The target is the immunity repressor from Fromanvirus.

Target sequence: MIWVLDSKALGEREGFDLRVEVTYDEDGRPADYDCYDEATVQAWEKGEWEFTLLRVVASKRGHELGSAYLGGVERGWFPREDHADLWVDPLSDECIADYTDDMIEEALQLAKAELAALVA

Starting minibinder sequence: SEELRRKLEELMRFIEERRREGRSAREVVEELRRRNADVSGDVFDEYRGDMERLAGKVLRHMERGRKRAVKYYAARLLFVLRLARRVDEELRRQ

Structure prediction before any mutation:
């Protein structure tokens, strides 16, 4: 079972229902990045913040027909040396504006191709 | 907005130029500090670690050709820069 941490409906376009889902990024590790210090990696290991995968899904009549992905996305109370933690929510209206247009376009392109193949 | 899109494109170009020069995330942020000298140093320093982390993610994704991630983390960096500026402006009004 895939654990969905959060999701948000993005509306309908071209007859497809759109949503974004947040799951754990199981392929990536913060330790593999040079921008995270040891304390930050340990905070992740303890579950204090999440390393996540965003998935935009285009569906029709309950069938998922196209998807687009963005991995390695930080979520939660991110620790900061000598400063208060920074709250990061990839589903906030502000963050959504930064990634969804390209991902929606890809998901729709794939969904249209899949639907056409099914009808053929 | 269109103004935010323009600023994002400018920031991405700025970082790509620094990447081609072989600059580190720390050096990118030092240049951002110089280009934002009107923001007080104490306020800028509150967010320096966040900016270095985000610039590092932008640089790493640029090296790997991951355009979607580049855009996202550059947008996050732009947000932090704008936040620092808003905090500085609020403190100056007091």
């Amino acid at each position: 079972m895939i654990w969905v941490l959060d999701s948000k409906a993005l509306g309908e376009r071209e007859g497809f229902d759109l949503r974004v889902e947040v799951t754990y990024d199981e392929d990536g590790r913060p330790a593999d990045y040079d921008c995270y210090d040891e304390a930050t990696v340990q905070a992740w290991e303890k579950g204090e913040w999440e390393f996540t995968l965003l998935r935009v899904v285009a569906s029709k009549r309950g069938h998922e027909l196209g998807s687009a992905y963005l991995g390695g996305v930080e979520r939660g109370w991110f620790p900061r040396e000598d400063h208060a933690d920074l709250w990061v929510d990839p589903l906030s209206d502000e963050c959504i504006a930064d990634y969804t247009d390209d991902m929606i376009e890809e998901a729709l392109q794939l969904a249209k191709a899949e639907l056409a193949a099914l009808v053929a | 907005s269109e103004e935010l899109r323009r600023k994002l494109e400018e920031l991405m170009r700025f970082i790509e130029e620094r990447r081609r020069e072989g600059r580190s995330a720390r050096e990118v942020v030092e240049e951002l500090r110089r280009r934002n000298a009107d923001v007080s140093g104490d306020v800028f320093d509150e967010y320096r670690g966040d900016m270095e982390r985000l610039a590092g993610k932008v640089l790493r994704h640029m090296e790997r050709g991951r355009k979607r991630a580049v855009k996202y983390y550059a947008a996050r960096l732009l947000f932090v820069l704008r936040l620092a500026r808003r905090v500085d402006e609020e403190l100056r009004r007091q």

Every structure and every effect on binding described here is a computed prediction, not a measurement.

## Mutant 1

Q: If the binder mutations Asp50 to Glu and Tyr72 to Arg were adopted, would they be worth keeping?

A: No, predicted binding declines. The pair lengthens an acidic side chain on helix 3 and replaces an aromatic ring on helix 4 with a positive charge. Neither this mutant nor the starting design can be placed reliably on the target, so contacts cannot explain the difference. The starting design remains the current lead.

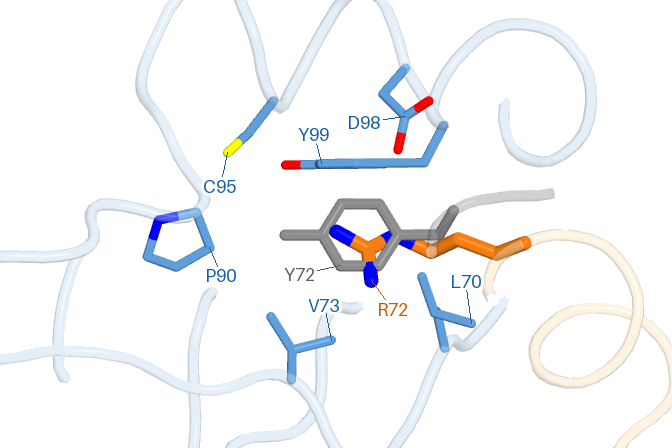
Tyr72 to Arg, with the old side chain in gray, the new one in orange, and target residues including Leu70, Val73 and Tyr99 in blue. Throughout, dashed lines are the polar contacts of just the one model drawn; the text counts only contacts that most of the models share.

## Mutant 2

Q: How would Lys57 to Leu change the interaction with the target?

A: It is predicted to strengthen it greatly. With lysine at this helix 3 position, the binder has no dependable placement. With leucine it settles onto the target, and Leu57 rests against the target's loop residues Tyr33, Cys35 and Tyr36. Their rings and sulfur form a largely nonpolar patch, which probably accepts a hydrophobic side chain much more readily than a charged one that prefers water. This mutant becomes the current lead.

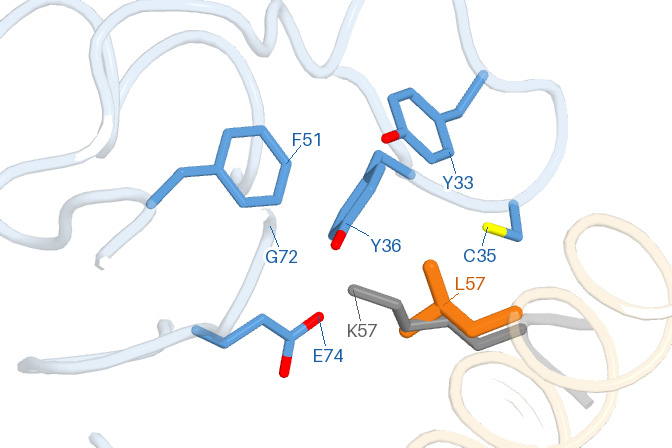
Lys57 to Leu, shown with target residues Tyr33, Cys35 and Tyr36.

## Mutant 3

Q: Which binds the target more strongly, the Tyr72 to Arg mutant or the current lead?

A: The current lead, by a wide predicted margin. Its Tyr72, on helix 4, lies against the target's Leu70, Val73 and Tyr99. With arginine there, the binder no longer finds a well-defined position. The likely reason is that a broad ring covers this hydrophobic surface well, whereas a charged group is costly to bury against it. Tyr72 stays.

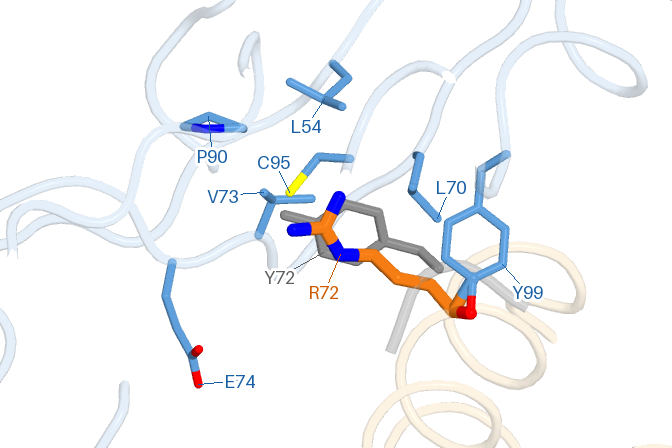
Tyr72 to Arg, shown with target residues Leu70, Val73 and Tyr99.

## Mutant 4

Q: With Tyr73 to Arg and Ala75 to Lys together, in which direction does binding move?

A: Sharply downward, in the prediction. On helix 4, Tyr73 hydrogen-bonds to the backbone of target Gly72 and Glu74 and leans on Glu74. Arg73 keeps the bond to Gly72 but meets Glu74 through a salt bridge instead. Lys75 bonds to the backbone of target Asp98, a residue that Ala75 simply rests against.

The whole binder shifts, gaining salt bridges to target Asp25 and Asp98 while its Arg5 loses target Asp101 and its Glu46 loses target Arg80 and His83. The new charge pairs apparently do not make up for the original fit, and neither mutation is kept.

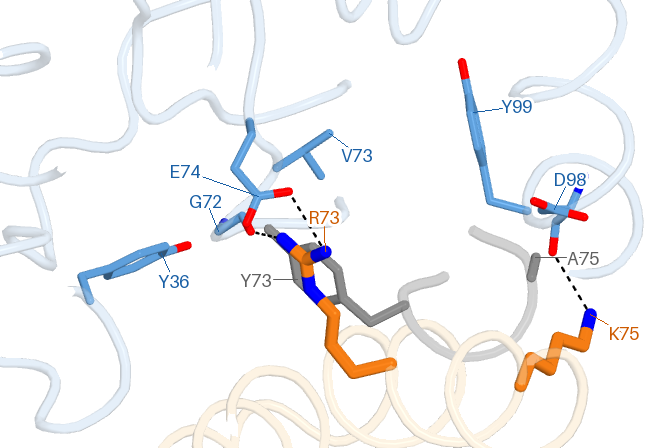
Tyr73 to Arg and Ala75 to Lys, shown with target residues Gly72, Glu74 and Asp98.

## Mutant 5

Q: Before Leu57 to Gly goes on the order sheet, does it hurt binding?

A: Yes, binding is expected to suffer. Leucine reaches target Tyr33, Cys35 and Tyr36, while glycine only grazes Cys35. The binder's Tyr73 also loses its hydrogen bond to the backbone of target Glu74, although its Phe79 gains contact with target Cys95. This suggests that leucine does more than remove the original charge: it also fills the nonpolar patch, and may hold the helix steadier than glycine does. Leu57 stays.

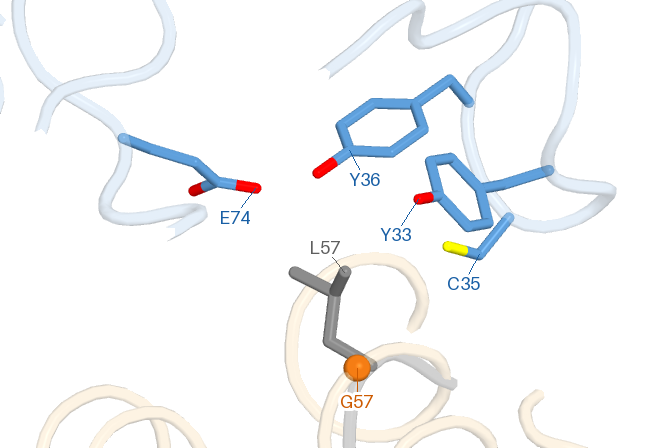
Leu57 to Gly, shown with target residues Tyr33, Cys35 and Tyr36.

## Mutant 6

Q: Would Leu8 to Thr and Arg53 to His be worth adopting as a pair?

A: No, modelled binding falls with them. On helix 1, Leu8 only brushes target Asp98, and threonine makes no lasting contact. On helix 3, Arg53 lies along target Tyr36 and Phe78 and forms a salt bridge with Glu74. The shorter, mostly neutral histidine keeps Tyr36 and hydrogen-bonds to Glu74, but gives up the bridge and Phe78. Binder Glu46 also parts from target Arg80 and His83. Position 53 seems the likelier cause, though the pair cannot prove it, and both mutations are dropped.

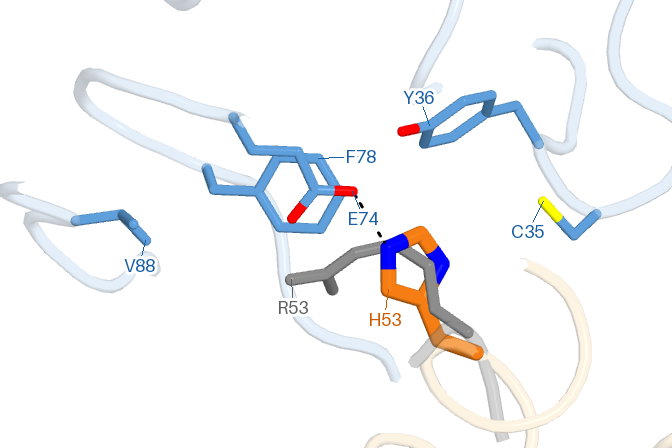
Arg53 to His, shown with target residues Tyr36, Glu74 and Phe78.

## Mutant 7

Q: What would Arg53 to Tyr do to the interaction?

A: It would weaken it, according to the prediction. Tyrosine touches target Phe78 and hydrogen-bonds to Glu74, but lacks arginine's salt bridge and its contact with target Tyr36. Elsewhere, binder Arg60 gains a bridge to target Asp34, while Leu57 loses target Tyr33 and Glu46 loses target Arg80 and His83. As with histidine, a ring offering a hydrogen bond appears a poor substitute for a long, positive side chain. Arg53 stays.

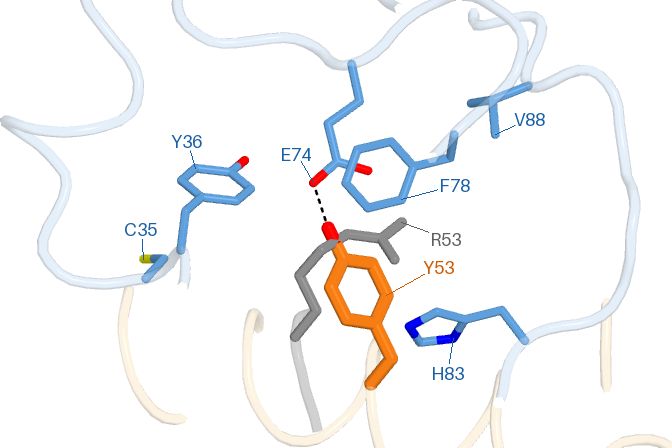
Arg53 to Tyr, shown with target residues Tyr36, Glu74 and Phe78.

## Mutant 8

Q: How does Arg68 to Asp rank against the current lead?

A: The current lead is predicted to bind more strongly. From helix 4, Arg68 hydrogen-bonds to the backbone of target Tyr69, stretches across Leu70 and Met103, and pairs with Glu106. Aspartate does none of this and puts a negative charge near the target's acidic Asp102 and Glu106. Binder Ala75 also slips off target Asp98. Lost contacts and repulsion probably both contribute, and Arg68 stays.

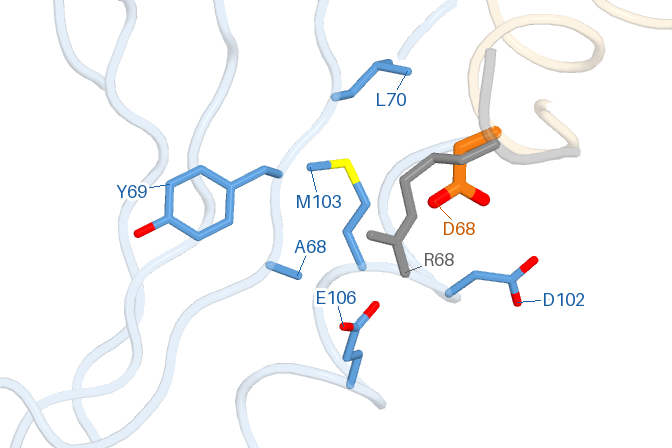
Arg68 to Asp, shown with target residues Tyr69, Asp102, Met103 and Glu106.

## Mutant 9

Q: For Glu46 to Gln, what is the direction of any change in binding?

A: There is no clear predicted change. On helix 3, Glu46 touches target His83 and uses its backbone to hydrogen-bond to target Arg80. Glutamine, similar in size but neutral, keeps only the His83 contact. Among other adjustments, binder Asp50 goes from a salt bridge with target Arg80 to simple contact. The negative charge at position 46 seems dispensable, but the mutation is not carried forward.

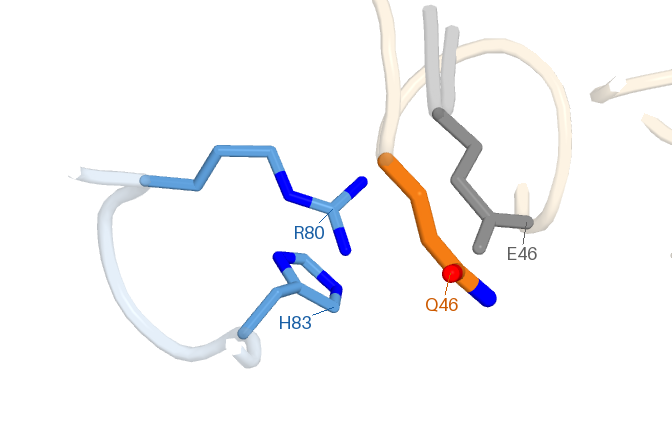
Glu46 to Gln, shown with target residues Arg80 and His83.

## Mutant 10

Q: Before Ala75 to Lys is ordered on its own, is there a cost to binding?

A: No, it is computed to be essentially neutral. Lysine preserves alanine's contact with target Asp98 and adds a salt bridge to it. Binder Arg68 gains a bridge to target Asp102, while Arg5 loses its bridge to target Asp101. Exposed charge pairs often add little, because water competes for both partners. The current lead is unchanged, and the result points to Tyr73 to Arg, alone or in combination, as the source of the large decline in mutant 4.

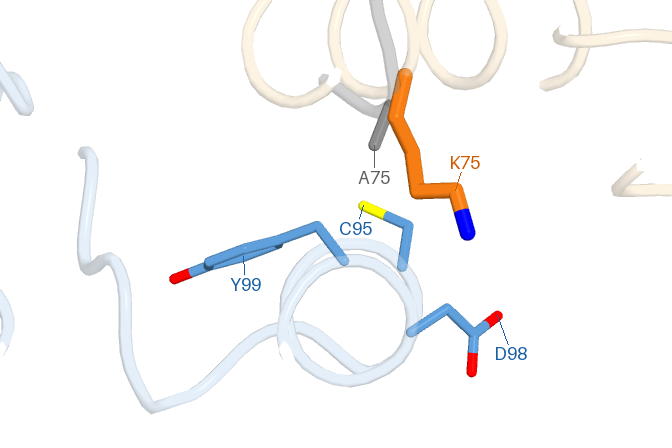
Ala75 to Lys, shown with target residues Cys95, Asp98 and Tyr99.

## Mutant 11

Q: If Gly56 to Tyr were adopted, would it earn its place?

A: Not especially; predicted binding barely changes. Glycine on helix 3 only skims target Cys35, whereas tyrosine spreads over target Tyr33, Asp34 and Cys35 and hydrogen-bonds to the Asp34 backbone. Other contacts form too, but Leu57 loses target Tyr36 and Ala75 loses target Asp98. The gains and losses may cancel, and Gly56 stays.

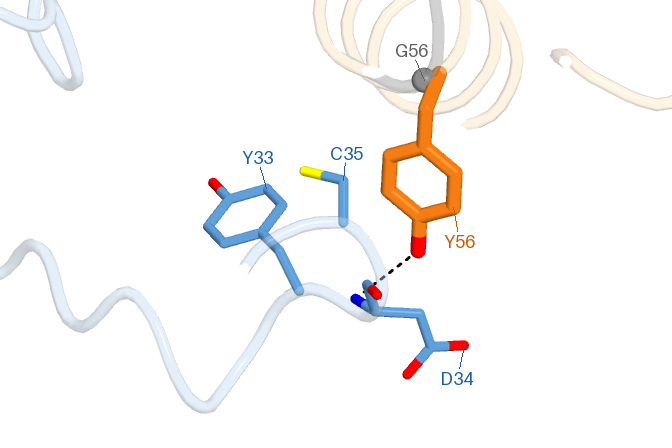
Gly56 to Tyr, shown with target residues Tyr33, Asp34 and Cys35.

## Mutant 12

Q: How would Arg5 to Lys affect the interaction?

A: The prediction is that it would stay about the same. Either side chain reaches from helix 1 to form a salt bridge with target Asp101, so the two positive groups appear interchangeable here. The current lead keeps Arg5.

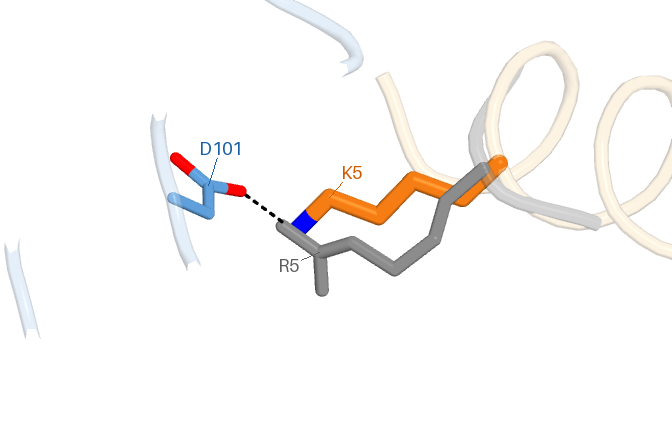
Arg5 to Lys, shown with target residue Asp101.

## Mutant 13

Q: Between the Arg76 to Trp mutant and the current lead, which binds more strongly?

A: The current lead is predicted to be far stronger. Arg76 on helix 4 sits against target Cys95. Tryptophan retains that contact and hydrogen-bonds to target Asp98, but the binder as a whole moves. Its Arg60 and His61 make new contacts with target Asp32 and Gly72, while Arg5 leaves target Asp101 and Glu46 leaves target Arg80 and His83. The rigid, bulky ring may not fit the original arrangement. Arg76 stays.

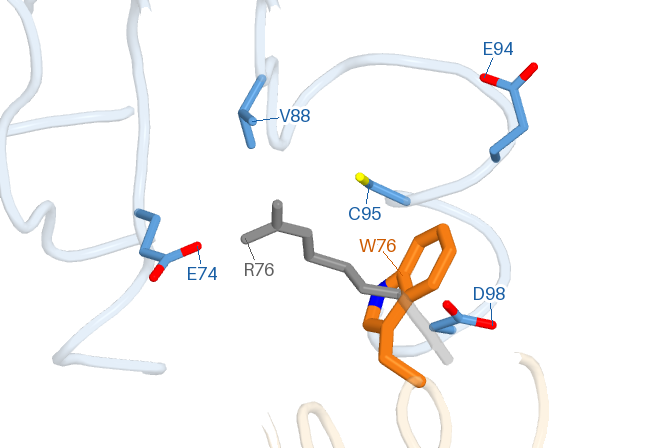
Arg76 to Trp, shown with target residues Val88, Cys95 and Asp98.

## Mutant 14

Q: Which way does binding go with Ala69 to Asn?

A: Upward: predicted binding improves. Alanine on helix 4 hardly reaches target Leu70, while asparagine sits against it and hydrogen-bonds to the backbone of target Gly71. A short amide is well suited to an exposed strand backbone, which plausibly explains the gain. Nearby, binder Tyr72 and Arg76 pick up target Pro90 and Val88, while Arg68 and Ala75 let go of target Leu70 and Asp98. This mutant, carrying Leu57 and Asn69, becomes the current lead.

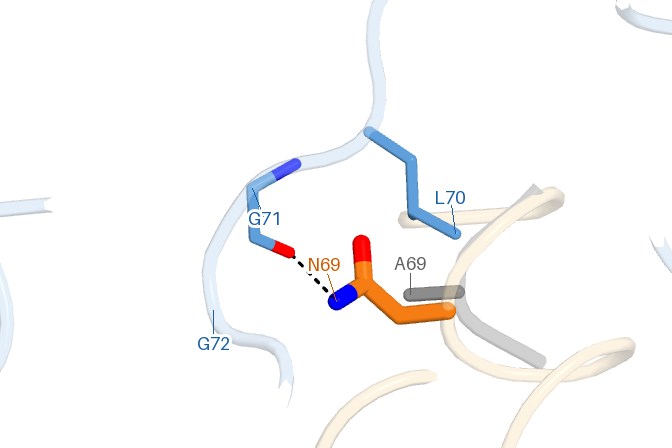
Ala69 to Asn, shown with target residues Leu70, Gly71 and Gly72.

## Mutant 15

Q: Before Glu46 to Arg and Arg60 to His go on the order sheet, do they hurt binding?

A: No, they are predicted to help. Both lie on helix 3. Arg46 keeps glutamate's contact with target His83 and makes a backbone hydrogen bond to target Arg80, which the current lead now lacks. His60 stays against target Tyr33 but gives up arginine's bond to the backbone of target Asp32. Binder Arg76 trades a salt bridge with target Glu74 for contact with Cys95. These exchanges do not clearly explain the gain, and neither mutation can be credited alone. Both join the current lead.

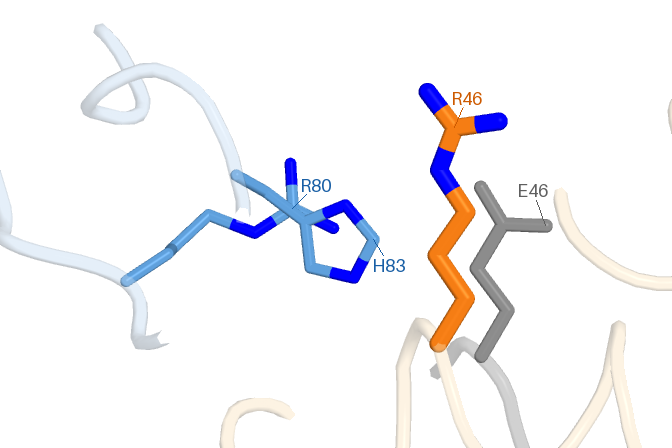
Glu46 to Arg, shown with target residues Arg80 and His83.

## Mutant 16

Q: Would Phe79 to Ala be worth keeping for binding purposes?

A: Yes, modelled binding improves with it. Phe79 on helix 4 rests on target Glu94, while alanine has no consistent contact with the target. Binder Tyr72 gains contact with target Asp98, and Arg46 loses target His83. A large nonpolar ring may be a poor neighbor for an acidic side chain, and trimming it could let the helix settle better, though the contacts leave the reason uncertain. Ala79 joins the current lead.

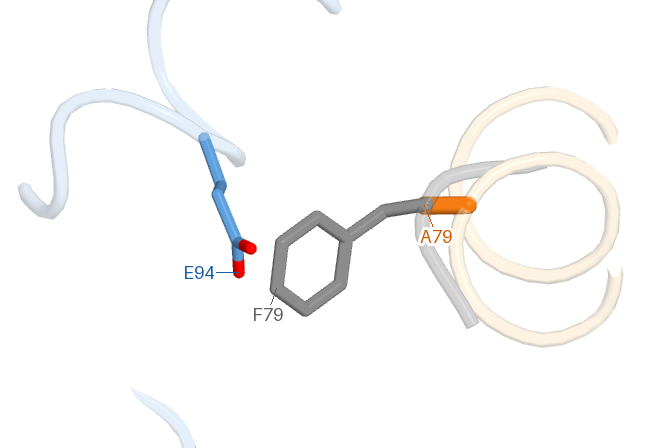
Phe79 to Ala, shown with target residue Glu94.

## Mutant 17

Q: How would Arg68 to Leu and Asn69 to Ser together change the interaction?

A: They are expected to weaken it. Leucine still touches target Leu70 and Met103, but cannot reproduce arginine's salt bridges to target Asp102 and Glu106 or its bond to the Tyr69 backbone. Serine, shorter than asparagine, loses the hydrogen bond to target Gly71. A new bridge from binder Lys71 to target Asp102 apparently does not compensate. Either polar loss could be responsible, and neither mutation is kept.

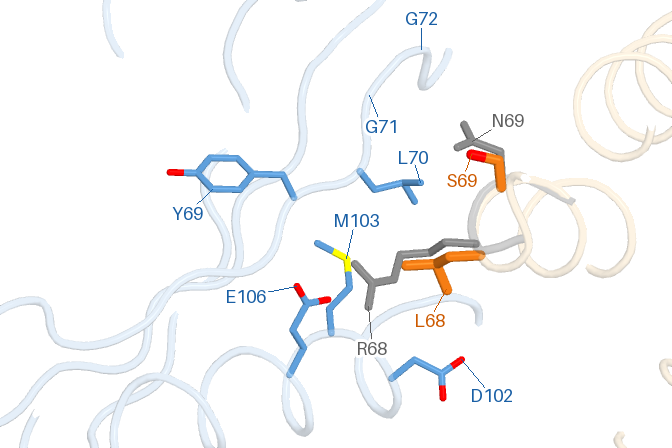
Arg68 to Leu and Asn69 to Ser, shown with target residues Tyr69, Gly71, Asp102 and Glu106.

## Mutant 18

Q: How does the pair Tyr47 to Ile and Tyr72 to Arg rank against the current lead?

A: The current lead binds far more strongly in the prediction. Its Tyr47, on helix 3, has no regular partner on the target, while its Tyr72 nestles among target Leu70, Val73, Asp98 and Tyr99. With both replaced, the binder's placement becomes uncertain. Tyr72 to Arg does this alone in mutant 3 and is the probable cause, although an effect of Ile47 cannot be excluded. Both tyrosines stay.

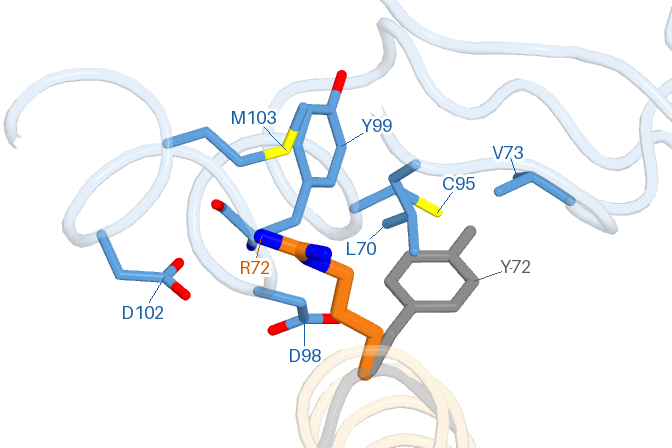
Tyr72 to Arg, overlaid on the earlier design's pose and shown with target residues Leu70, Val73, Asp98 and Tyr99.

## Mutant 19

Q: For Tyr72 to Val, in which direction does binding change, if at all?

A: Downward: predicted binding deteriorates. Valine keeps contact with target Tyr99 but misses Leu70, Val73 and Asp98. Binder Arg5 and Leu8 now meet target Asp98 and Tyr47 meets target Arg80, while Ala75 and Arg76 lose target Asp98 and Cys95. Unlike arginine, a small hydrophobic residue preserves a defined complex, but it seems to lack the reach to cover this surface. Tyr72 stays.

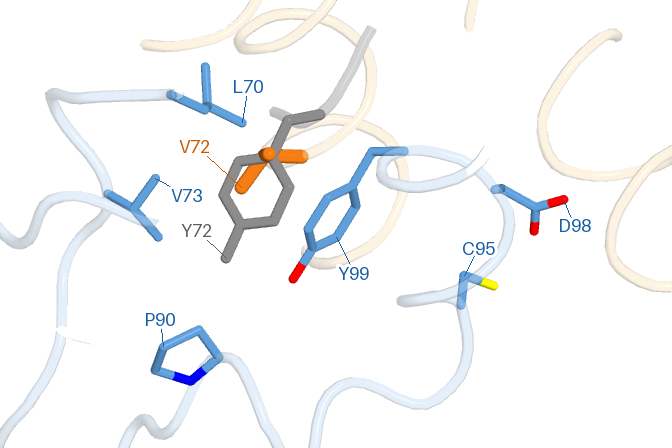
Tyr72 to Val, shown with target residues Leu70, Val73, Asp98 and Tyr99.

## What the predictions favor

The best design overall is mutant 16, which is predicted to bind far better than the start, with a confidently modelled interface. It carries Glu46 to Arg, Lys57 to Leu, Arg60 to His, Ala69 to Asn and Phe79 to Ala.

Final sequence: SEELRRKLEELMRFIEERRREGRSAREVVEELRRRNADVSGDVFDRYRGDMERLAGLVLHHMERGRKRNVKYYAARLLAVLRLARRVDEELRRQ

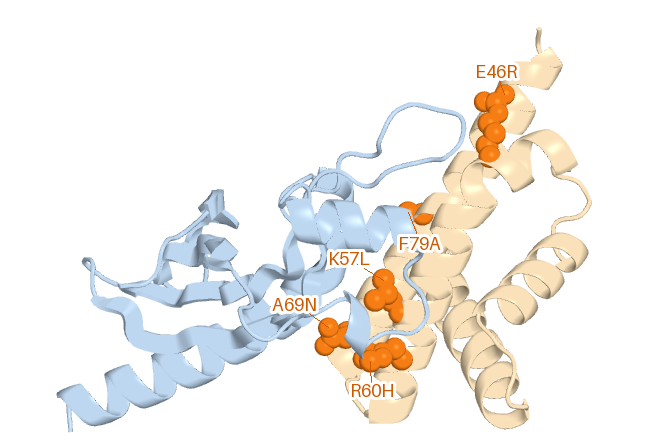
The whole final complex, with the target in pale blue, the binder in pale orange, and side chains that differ from the start as orange spheres.

The predictions favor a binder that presents helices 3 and 4 with hydrophobic anchors: leucine at 57 for the target's Tyr33, Cys35 and Tyr36, and a broad aromatic ring at 72 for its Leu70, Val73 and Tyr99.

Around these anchors they favor long, positive side chains that combine surface contact with salt bridges, namely Arg53 for target Glu74 and Arg68 for target Asp102 and Glu106. They also favor hydrogen bonds to the target's strand backbone, from Asn69 to Gly71 and, on less direct evidence, from Tyr73 to Gly72 and Glu74. Binder Asp50, His60, Ala75 and Arg76 complete the interface against target Arg80, Tyr33, Asp98 and Cys95, respectively. Alanine is preferred to phenylalanine at 79, while Arg46 and His60 are supported only as a pair.

Extra contacts from binder positions 56 and 75 bring no clear predicted benefit. The choices to avoid are a positive charge or a much smaller side chain at either anchor, an acid at 68, a ring in place of arginine at 53, and tryptophan at 76.